A binder for this site on aq_532, an uncharacterized protein from Aquifex aeolicus, has to engage helices crowded with lysines, arginines and small polar residues. Such side chains are comfortable in water, so burying them has a cost that the interface must repay.

Target sequence: SDYLLRAESLFSQLKDANAKEETPYLYGKVKGYYEAIKLYAVEYKEDRIKTLFTLMSKNTKKAVRGAYTEREPLTELITFEPRVYFEEYCDGIMDECFYEKHYEKEKFIELVDYFSLKRRVEFLRNHEGKYCAPFDFGMAEALFNAVSLELMQEKPDEKVLIALREKLEPILVMAEEKLRYAMKKELPCYRNRLSEHIGYWKP

Starting antibody Fv: VH: QVTLKESGPTLVKPTQTLTLTCTFSGFSLSTFGMGVAWIRQPPGKALEWLAHIYWDDEEDYYPALKNRLTITKDTSKNQVVLTMTNMDPVDTATYYCARIEGYYDSSGPFDYWGQGTLVTVSS VL: EIVLTQSPDFQSVTPKEKVTITCRASQSIGTYIHWYQQKPDQYPKLLIKYASESISGVPSRFSGSGSGTDFTLTINSLEAEDAATYYCQQSYSWPYTFGQGTKVEIK

The predicted pose of the binder on its target:
């Protein structure tokens, strides 16, 4: 409850700084964390809300600072790195042994198609997503971070994972479409970054 | 047990550079959400926030003093250093370092303070 | 820069009486206000965070309320040890600022 009221204060700070227009990537990231917090608030999972609120608050501060200094850094990307193990099957009648690759929490990884999400977010992050689709990329990145944090829990919540994935997918698709369009049309957000190391840049 | 302690010169001449070190224990600036701030209090006057630095290297300064202040950290030594240039008698104050506990909100309060060190600026 | 104006500047209060200190912000700051107690020749001590949230180890007679621009620190039953100067502080935006202080004495 108190977190939702404090979130309103953070959005007031963002509005005062015109962050939606000045720092759209960070603004989107703050919105993504807020959407994740609302999902957890239905279940009253306080420890997860606290972690997400800290990230929301920090990104709000960076957005406000960035709006006044005309700088917008990339912020945290949180990834779940599952342990890998191999399961051996041996056929006593005919065949040699086989090895089958498995991951810890494989059920939950498959539920959200985690490795695909990770590759898609990393692609945007490494290929001018911040410049060509800032709001959608920021929001997708925050929701992806929430997925990663849930997978890190001892007992991931399937309902929350599904809800996060459902919010994340359309936003991620939109970011990908905007980036693809920018690449195809060689828009300044993409083209200027290709020449960044040759010419002048502004901090 | 969380503790912070300020160290540095107690007497500085006008125009000189002040360097203060905050040495702390019971927490680390490598811990998510943690920050350290410098706050000063001129004799008989209100508290004045000067600067802070967080675990992720984000630093902010009081705007009117930004050109005179530098805050740095050494996480391995549990130290935060404040440098203030061109000292003037009006800068005479007790200087405190304090922890920002930002795990739940990076704009958190100053929950633990050092004892403070009086810095007098005079010829 | 957000200005915090405390009222009153000074109170002399009979023991066991209720003390009310107000802090008014020059713009809305949500609940991003914190209260500190500073006894003579001591460093400040955090009493209340985020307008109304309690701090472990702080006596329950201290409470806070408010949101937006008007905030209140209340001491329900003043004890002799509560004689001090009280400051509000906002963390809504930098520069973070403090109120001018309210000195409370035992009558």
């Amino acid at each position: 409850s108190d977190y939702l009221l404090r979130a309103e204060s953070l959005f007031s700070q963002l509005k005062d700084a015109n962050a939606k227009e000045e720092t759209p990537y960070l603004y989107g990231k703050v919105k993504g964390y807020y959407e994740a917090i609302k999902l957890y608030a239905v279940e009253y999972k306080e420890d997860r809300i606290k972690t997400l609120f800290t990230l929301m608050s920090k990104n709000t501060k960076k957005a406000v600072r960035g709006a006044y200094t005309e700088r917008e850094p990339l912020t945290e990307l949180i990834t779940f790195e599952p342990r890998v193990y191999f399961e051996e099957y041996c056929d006593g009648i005919m065949d040699e042994c086989f090895y089958e690759k498995h991951y810890e929490k494989e059920k939950f990884i498959e539920l959200v198609d985690y490795f695909s999400l990770k590759r898609r977010v990393e692609f945007l992050r490494n290929h001018e997503g911040k410049y060509c689709a800032p709001f959608d990329f920021g929001m997708a990145e925050a929701l992806f971070n929430a997925v990663s944090l849930e997978l890190m829990q001892e007992k991931p919540d399937e309902k929350v994972l599904i809800a996060l994935r459902e919010k994340l997918e359309p936003i991620l698709v939109m970011a990908e479409e905007k980036l693809r369009y920018a690449m195809k049309k060689e828009l300044p957000c993409y083209r200027n970054r290709l020449s960044e190391h040759i010419g002048y840049w502004k901090p | 047990q969380v503790t912070l302690k300020e160290s540095g010169p107690t007497l500085v001449k006008p125009t000189q550079t002040l360097t203060l070190t905050c040495t702390f224990s019971g927490f680390s600036l490598s811990t998510f959400g943690m920050g350290v701030a410098w706050i000063r209090q001129p004799p008989g006057k209100a508290l004045e926030w000067l600067a802070h630095i967080y675990w992720d290297d984000e630093e902010d300064y009081y705007p009117a003093l930004k050109n005179r202040l530098t805050i740095t950290k050494d996480t391995s030594k549990n130290q935060v250093v404040l440098t203030m240039t061109n000292m003037d008698p009006v800068d005479t104050a007790t200087y405190y370092c304090a922890r920002i506990e930002g795990y739940y909100d990076s704009s958190g309060p100053f929950d633990y303070w050092g004892q403070g060190t009086l810095v007098t600026v005079s010829s | 820069e957000i200005v915090l104006t405390q009222s009153p500047d000074f109170q002399s209060v009979t023991p066991k009486e209720k003390v009310t200190i107000t802090c008014r912000a020059s713009q809305s700051i949500g609940t991003y206000i914190h209260w500190y107690q500073q006894k003579p020749d001591q460093y400040p001590k955090l009493l209340i965070k985020y307008a109304s949230e309690s701090i472990s180890g702080v006596p329950s007679r201290f409470s806070g309320s408010g949101s937006g621009t008007d905030f209140t620190l209340t001491i329900n039953s003043l004890e002799a040890e509560d004689a001090a100067t009280y400051y509000c502080q906002q963390s809504y935006s930098w520069p973070y600022t403090f109120g001018q202080g309210t000195k409370v004495e035992i009558k």

All structures and outcomes here came from a structure prediction model, so real binding may differ. Numbering is sequential along each chain. Binder residues are labelled heavy or light, and all others belong to the target. Each variant was made from, and compared with, the best design so far, called the reference.

Light W94L ranked far higher than the start and became the reference. The starting Fv could not be placed reliably on the target, whereas this variant could. Light Leu94, in CDR-L3, made no consistent contact, so the smaller side chain may have helped indirectly.

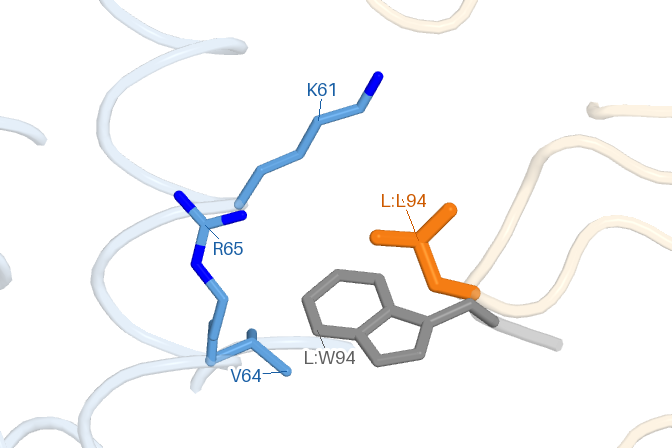
Light W94L near target Lys61, Val64 and Arg65, with the old side chain gray, the new one orange and target residues blue. Dashes in these pictures mark polar contacts in a single prediction; the description keeps to bonds found in a majority of the models.

With heavy K66E + light L94W, computed binding went down sharply. Neither position had been in regular contact, yet the defined binding mode vanished. Undoing the previous substitution was the likelier cause, although the framework charge reversal was not tested separately.

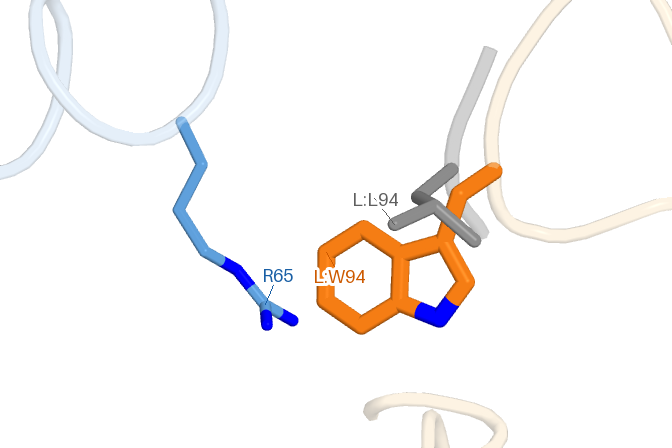
Light L94W beside target Arg65.

Heavy H52D + heavy E58D + light L94W probably underperformed in silico. In CDR-H2, heavy Asp58 traded the glutamate's salt bridge with Lys62 for bridges with Lys58, Lys61 and Arg65, while heavy Asp52 only grazed Lys61. Light Trp94 rested against Tyr68. However, heavy Tyr103 and Tyr104 in CDR-H3 lost hydrogen bonds to the backbone of Asp47 and Thr54, which may have outweighed the new charge pairs.

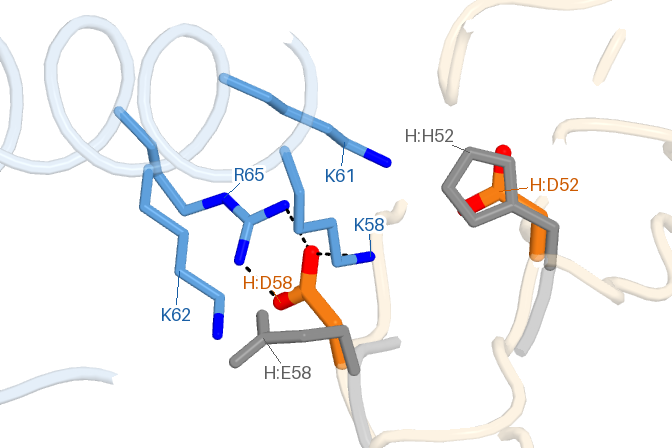
Heavy E58D + heavy H52D with target Lys58, Lys61, Lys62 and Arg65.

Heavy F32N + heavy Y103E was expected to be a far weaker binder, and it had no dependable placement. Heavy Phe32 in CDR-H1 had covered Thr51, Thr54 and Leu55, while heavy Tyr103 had lain against Lys50 and Thr51 and hydrogen bonded to Thr51 and the Asp47 backbone. Smaller polar residues presumably could not replace those rings, though the two losses cannot be separated.

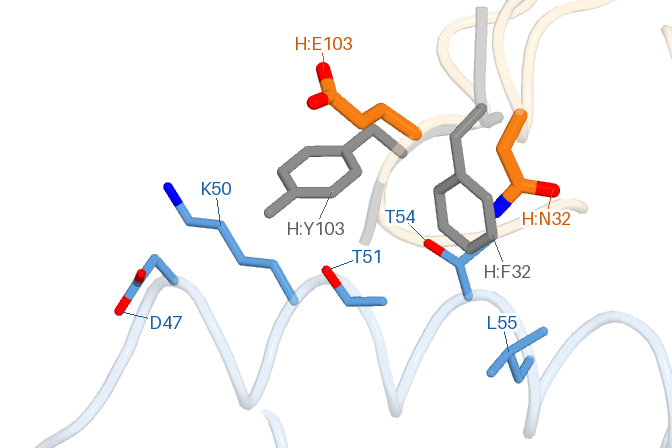
Heavy Y103E + heavy F32N with target Asp47, Lys50, Thr51, Thr54 and Leu55.

The variant heavy E59K + heavy I100F + light L94W ranked far lower and also lost a defined pose. Heavy Glu59 had brushed Arg65, so a lysine there may have been repelled. Enlarging heavy Ile100, a CDR-H3 residue without regular target contact, or restoring light Trp94 could also have contributed.

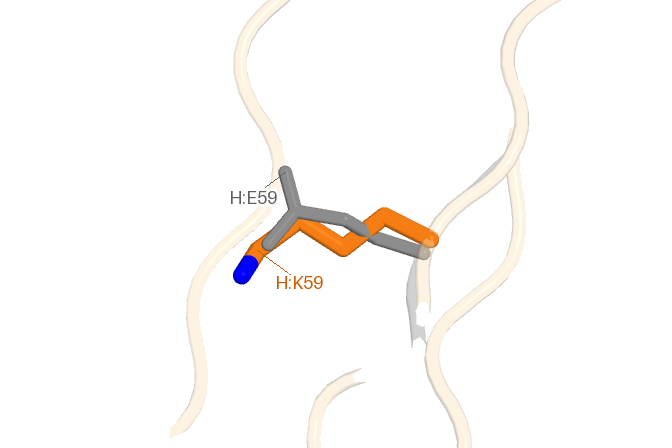
Heavy E59K, with the old binder laid onto the new pose and no target residue close enough to draw.

Heavy G33S + heavy S107E was computed to be strongly unfavorable, leaving no reliable binding mode. Heavy Gly33 had just reached Thr54, and heavy Ser107 had skimmed Ser57 and Lys61. Both substitutions added bulk close to the target helix, so crowding was a plausible cause, even with a lysine nearby to pair with the glutamate.

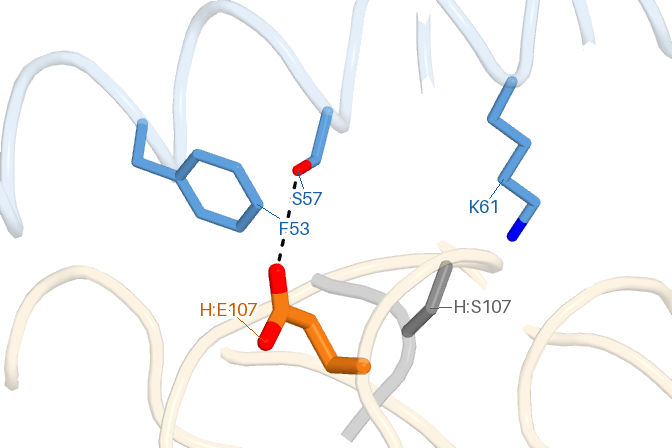
Heavy S107E with target Phe53, Ser57 and Lys61.

Heavy E58D + light L94W outperformed the reference in silico and replaced it. Heavy Glu58 had engaged only Lys62, whereas the shorter aspartate sat against Lys58 and Lys62 and formed salt bridges with Lys58 and Arg65. Light Trp94 made no lasting contact. This design differed from the start only by heavy E58D, which isolated that substitution's benefit and showed that the tryptophan could be tolerated. It also suggested that heavy H52D had been a liability when added to this same pair.

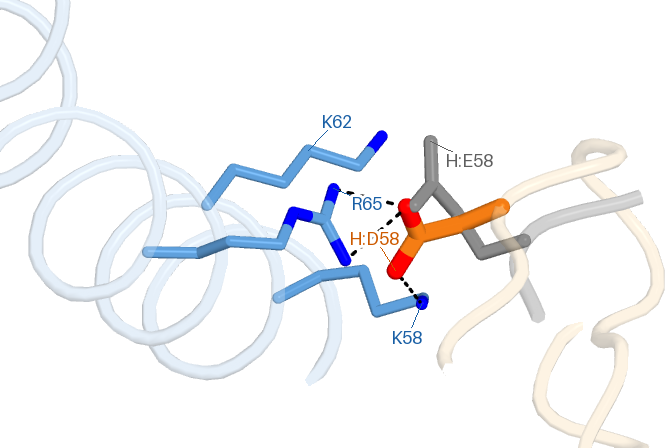
Heavy E58D with target Lys58, Lys62 and Arg65.

Heavy S106T + light S28R ranked about level with the reference and was not kept. In CDR-H3, heavy Thr106 retained the serine's hydrogen bonds to Ser57 but exchanged its Lys58 contacts for a backbone hydrogen bond to Lys61. Light Arg28 reached from CDR-L1 to hydrogen bond with Ser12. Heavy Tyr54 and Trp55 lost packing against the helix, so gains and losses may have cancelled.

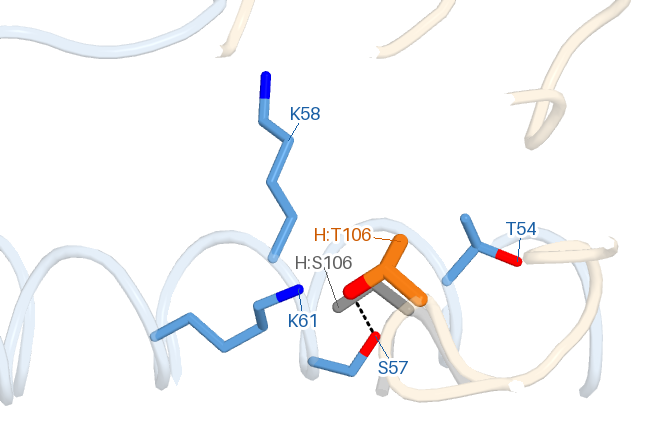
Heavy S106T with target Thr54, Ser57, Lys58 and Lys61.

For heavy K66E + light S93T, computed binding went down. Heavy position 66 stayed clear of the target, while light Thr93 gained a glancing contact with Val64 and light Trp94 settled against Tyr68. These contacts did not explain the decline.

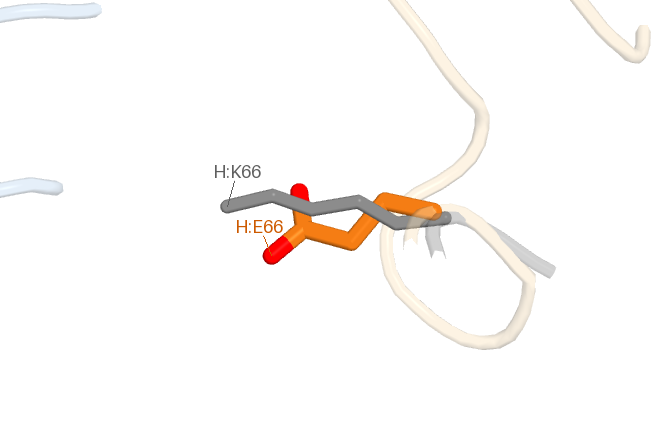
Heavy K66E, with no target residue close enough to draw.

Heavy H52D + heavy S107Q + light Y50E underperformed by a wide margin in silico. Heavy Asp52 formed a salt bridge with Lys61, heavy Gln107 hydrogen bonded to Gln13, and light Glu50 in CDR-L2 replaced the tyrosine's packing on Arg6 with a salt bridge. Meanwhile, heavy Trp55 came away from Thr54 and Lys58, and heavy Tyr103 lost its bond to the Asp47 backbone. The new polar pairs, which must compete with water, may not have repaid the lost aromatic packing.

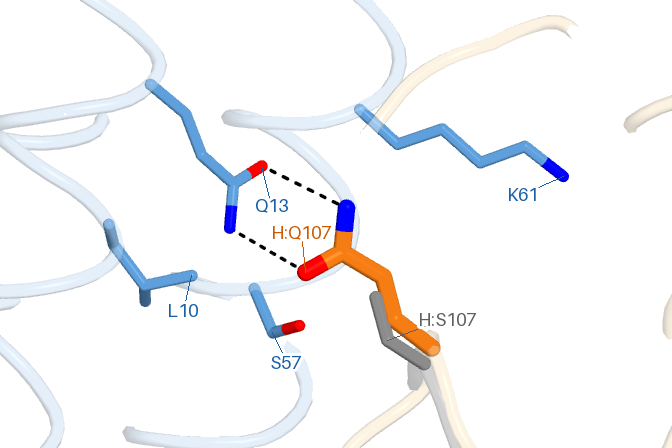
Heavy S107Q with target Leu10, Gln13, Ser57 and Lys61.

Heavy K66E + heavy S107Q was expected to be a much weaker binder. Heavy Gln107 again reached Gln13, and heavy Glu66 remained out of contact. CDR-H2 gained bonds to Lys61, but heavy Tyr54 lost its own, heavy Trp55 left Thr54 and heavy Asp58 lost its bridge to Arg65. That rearrangement may have been the cost, and either substitution could have caused it.

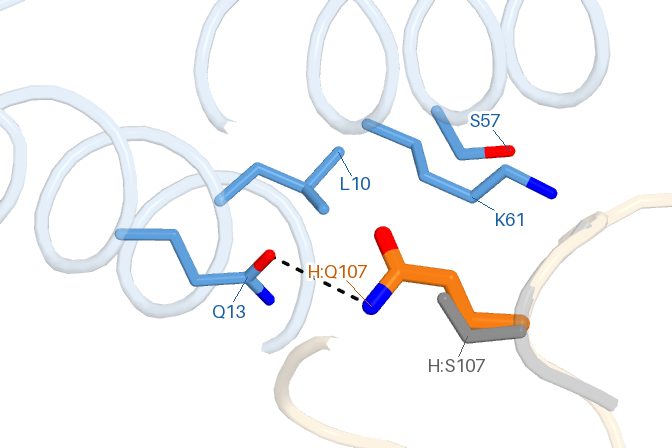
Heavy S107Q beside target Leu10, Gln13, Ser57 and Lys61.

Heavy H52D + heavy S107Q + light T31N + light W94L ranked higher, and all four substitutions entered the reference. Heavy Asp52 and Asp60 formed salt bridges with Lys61, heavy Gln107 bonded to Gln13, and light Asn31 brushed Ser9. Light Leu94 lay against Lys61 and Arg65, whose long aliphatic stems suit a hydrophobic neighbor. This time the two heavy substitutions came without a loss of heavy Trp55 packing. The leucine may have helped accommodate them, but no single substitution can be credited.

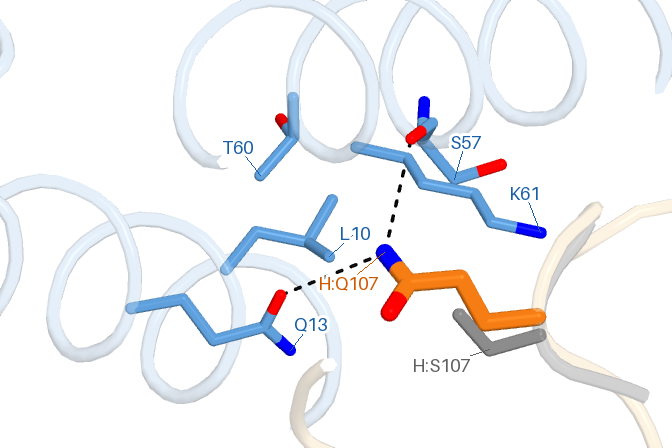
Heavy S107Q with target Leu10, Gln13, Ser57, Thr60 and Lys61.

Light S28R alone left computed binding essentially unchanged, and the reference stood. The arginine added a hydrogen bond to Ser12 where the serine had made no contact. This was perhaps offset by the loss of the heavy Asp52 salt bridge and of the bonds from heavy Tyr103 and Tyr104 to the target backbone.

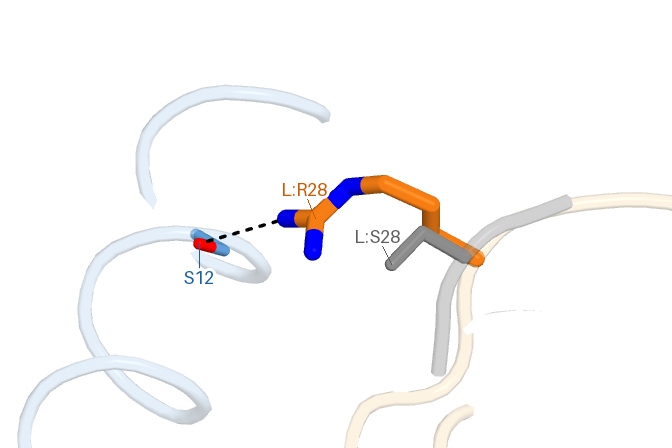
Light S28R with target Ser12.

Heavy S106A was computed to be favorable and became the reference. Removing the hydroxyl sacrificed hydrogen bonds to Ser57 and the Thr54 backbone, yet the alanine kept its own backbone bond to Ser57 and its packing against Ser57 and Lys58. The hydroxyl may have cost more to take out of water than its bonds returned.

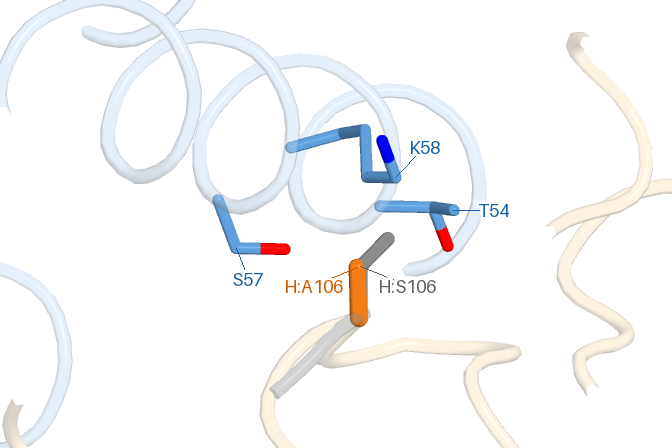
Heavy S106A with target Thr54, Ser57 and Lys58.

On this background, light S28R ranked about the same as the reference and was not carried forward. The arginine only grazed Ser12. Heavy Tyr103 gained a hydrogen bond to Thr51, while light Tyr92 lost its bonds to Asp16 and the Gln13 backbone, apparently an even trade.

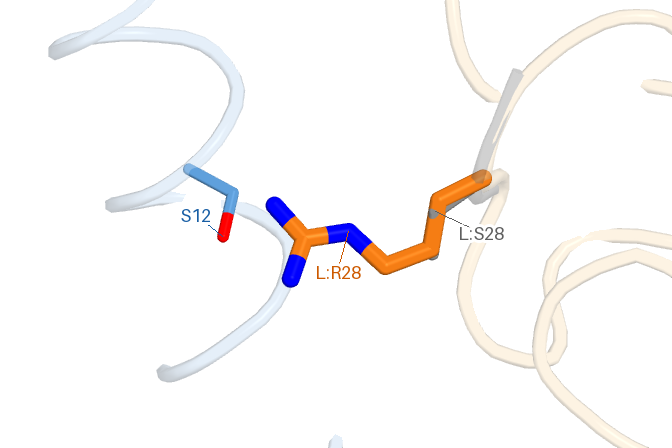
Light S28R beside target Ser12.

With heavy G102A + light I55T + light S93Y, computed binding went up slightly, and all three were kept. Light Ser93 had made no regular contact, but the tyrosine lay against Gln13, Val64 and Tyr68 and hydrogen bonded to the backbone of Gln13 and Ala17. Heavy Ala102 skimmed Thr54 as the glycine had, and light Thr55 stayed off the target, making the tyrosine the likeliest contributor, though it was not isolated. Lost packing of heavy Asp60 on Arg65 and heavy Asp105 on Phe53 may have limited the gain.

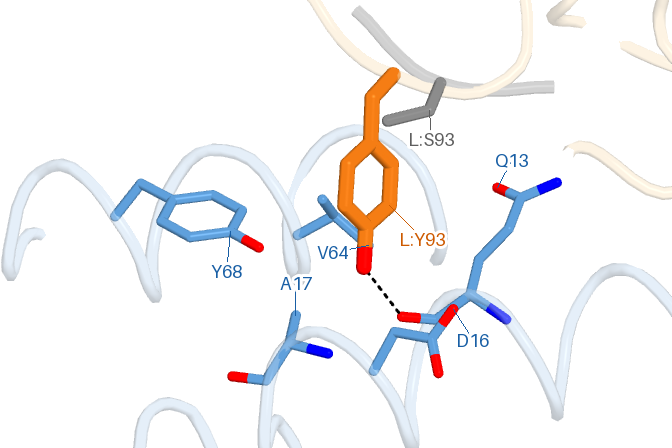
Light S93Y with target Gln13, Asp16, Ala17, Val64 and Tyr68.

That variant was the best overall, ranking far higher than the start with a confidently predicted interface. It carried heavy H52D + E58D + G102A + S106A + S107Q and light T31N + I55T + S93Y + W94L.

Final Fv: VH: QVTLKESGPTLVKPTQTLTLTCTFSGFSLSTFGMGVAWIRQPPGKALEWLADIYWDDDEDYYPALKNRLTITKDTSKNQVVLTMTNMDPVDTATYYCARIEAYYDAQGPFDYWGQGTLVTVSS VL: EIVLTQSPDFQSVTPKEKVTITCRASQSIGNYIHWYQQKPDQYPKLLIKYASESTSGVPSRFSGSGSGTDFTLTINSLEAEDAATYYCQQSYYLPYTFGQGTKVEIK

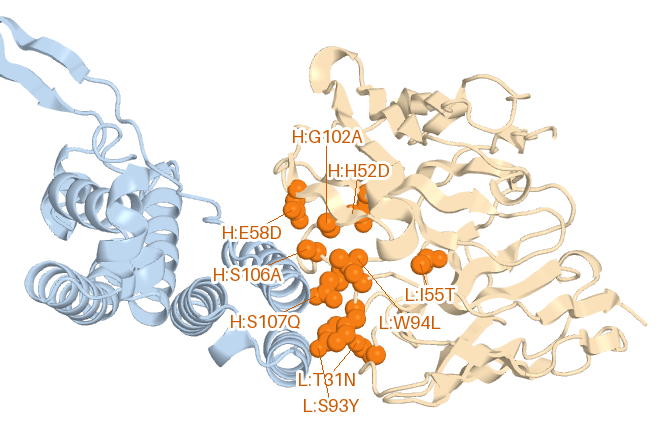
The whole final complex, with the target pale blue, the binder pale orange and side chains that differ from the start as orange spheres.

For this target, the predictions favored short acidic side chains surrounded by aromatic packing. Aspartates at heavy 52, 56, 58 and 60 met the basic strip of Lys58, Lys61, Lys62 and Arg65, with the clearest evidence for heavy Asp58, while heavy Asp105 and light Glu53 paired with Arg6. Rings at heavy 32, 54, 55, 103 and 104 covered the helix from Lys50 to Lys58, and tyrosines at light 92 and 93 engaged the region around Gln13. Heavy 106 did best as a small, nonpolar alanine. Heavy Asp52 and Gln107 were favored only in a combination that included light Leu94 and Asn31.

The predictions disfavored variants that replaced interface rings with small polar or acidic residues, put a lysine at heavy 59, or enlarged heavy 33 and 107 together. Every variant with heavy K66E also ranked lower, though it was never tested alone, and light S28R brought no gain. Extra salt bridges and hydrogen bonds were generally not enough when existing aromatic packing or bonds to the target backbone were lost.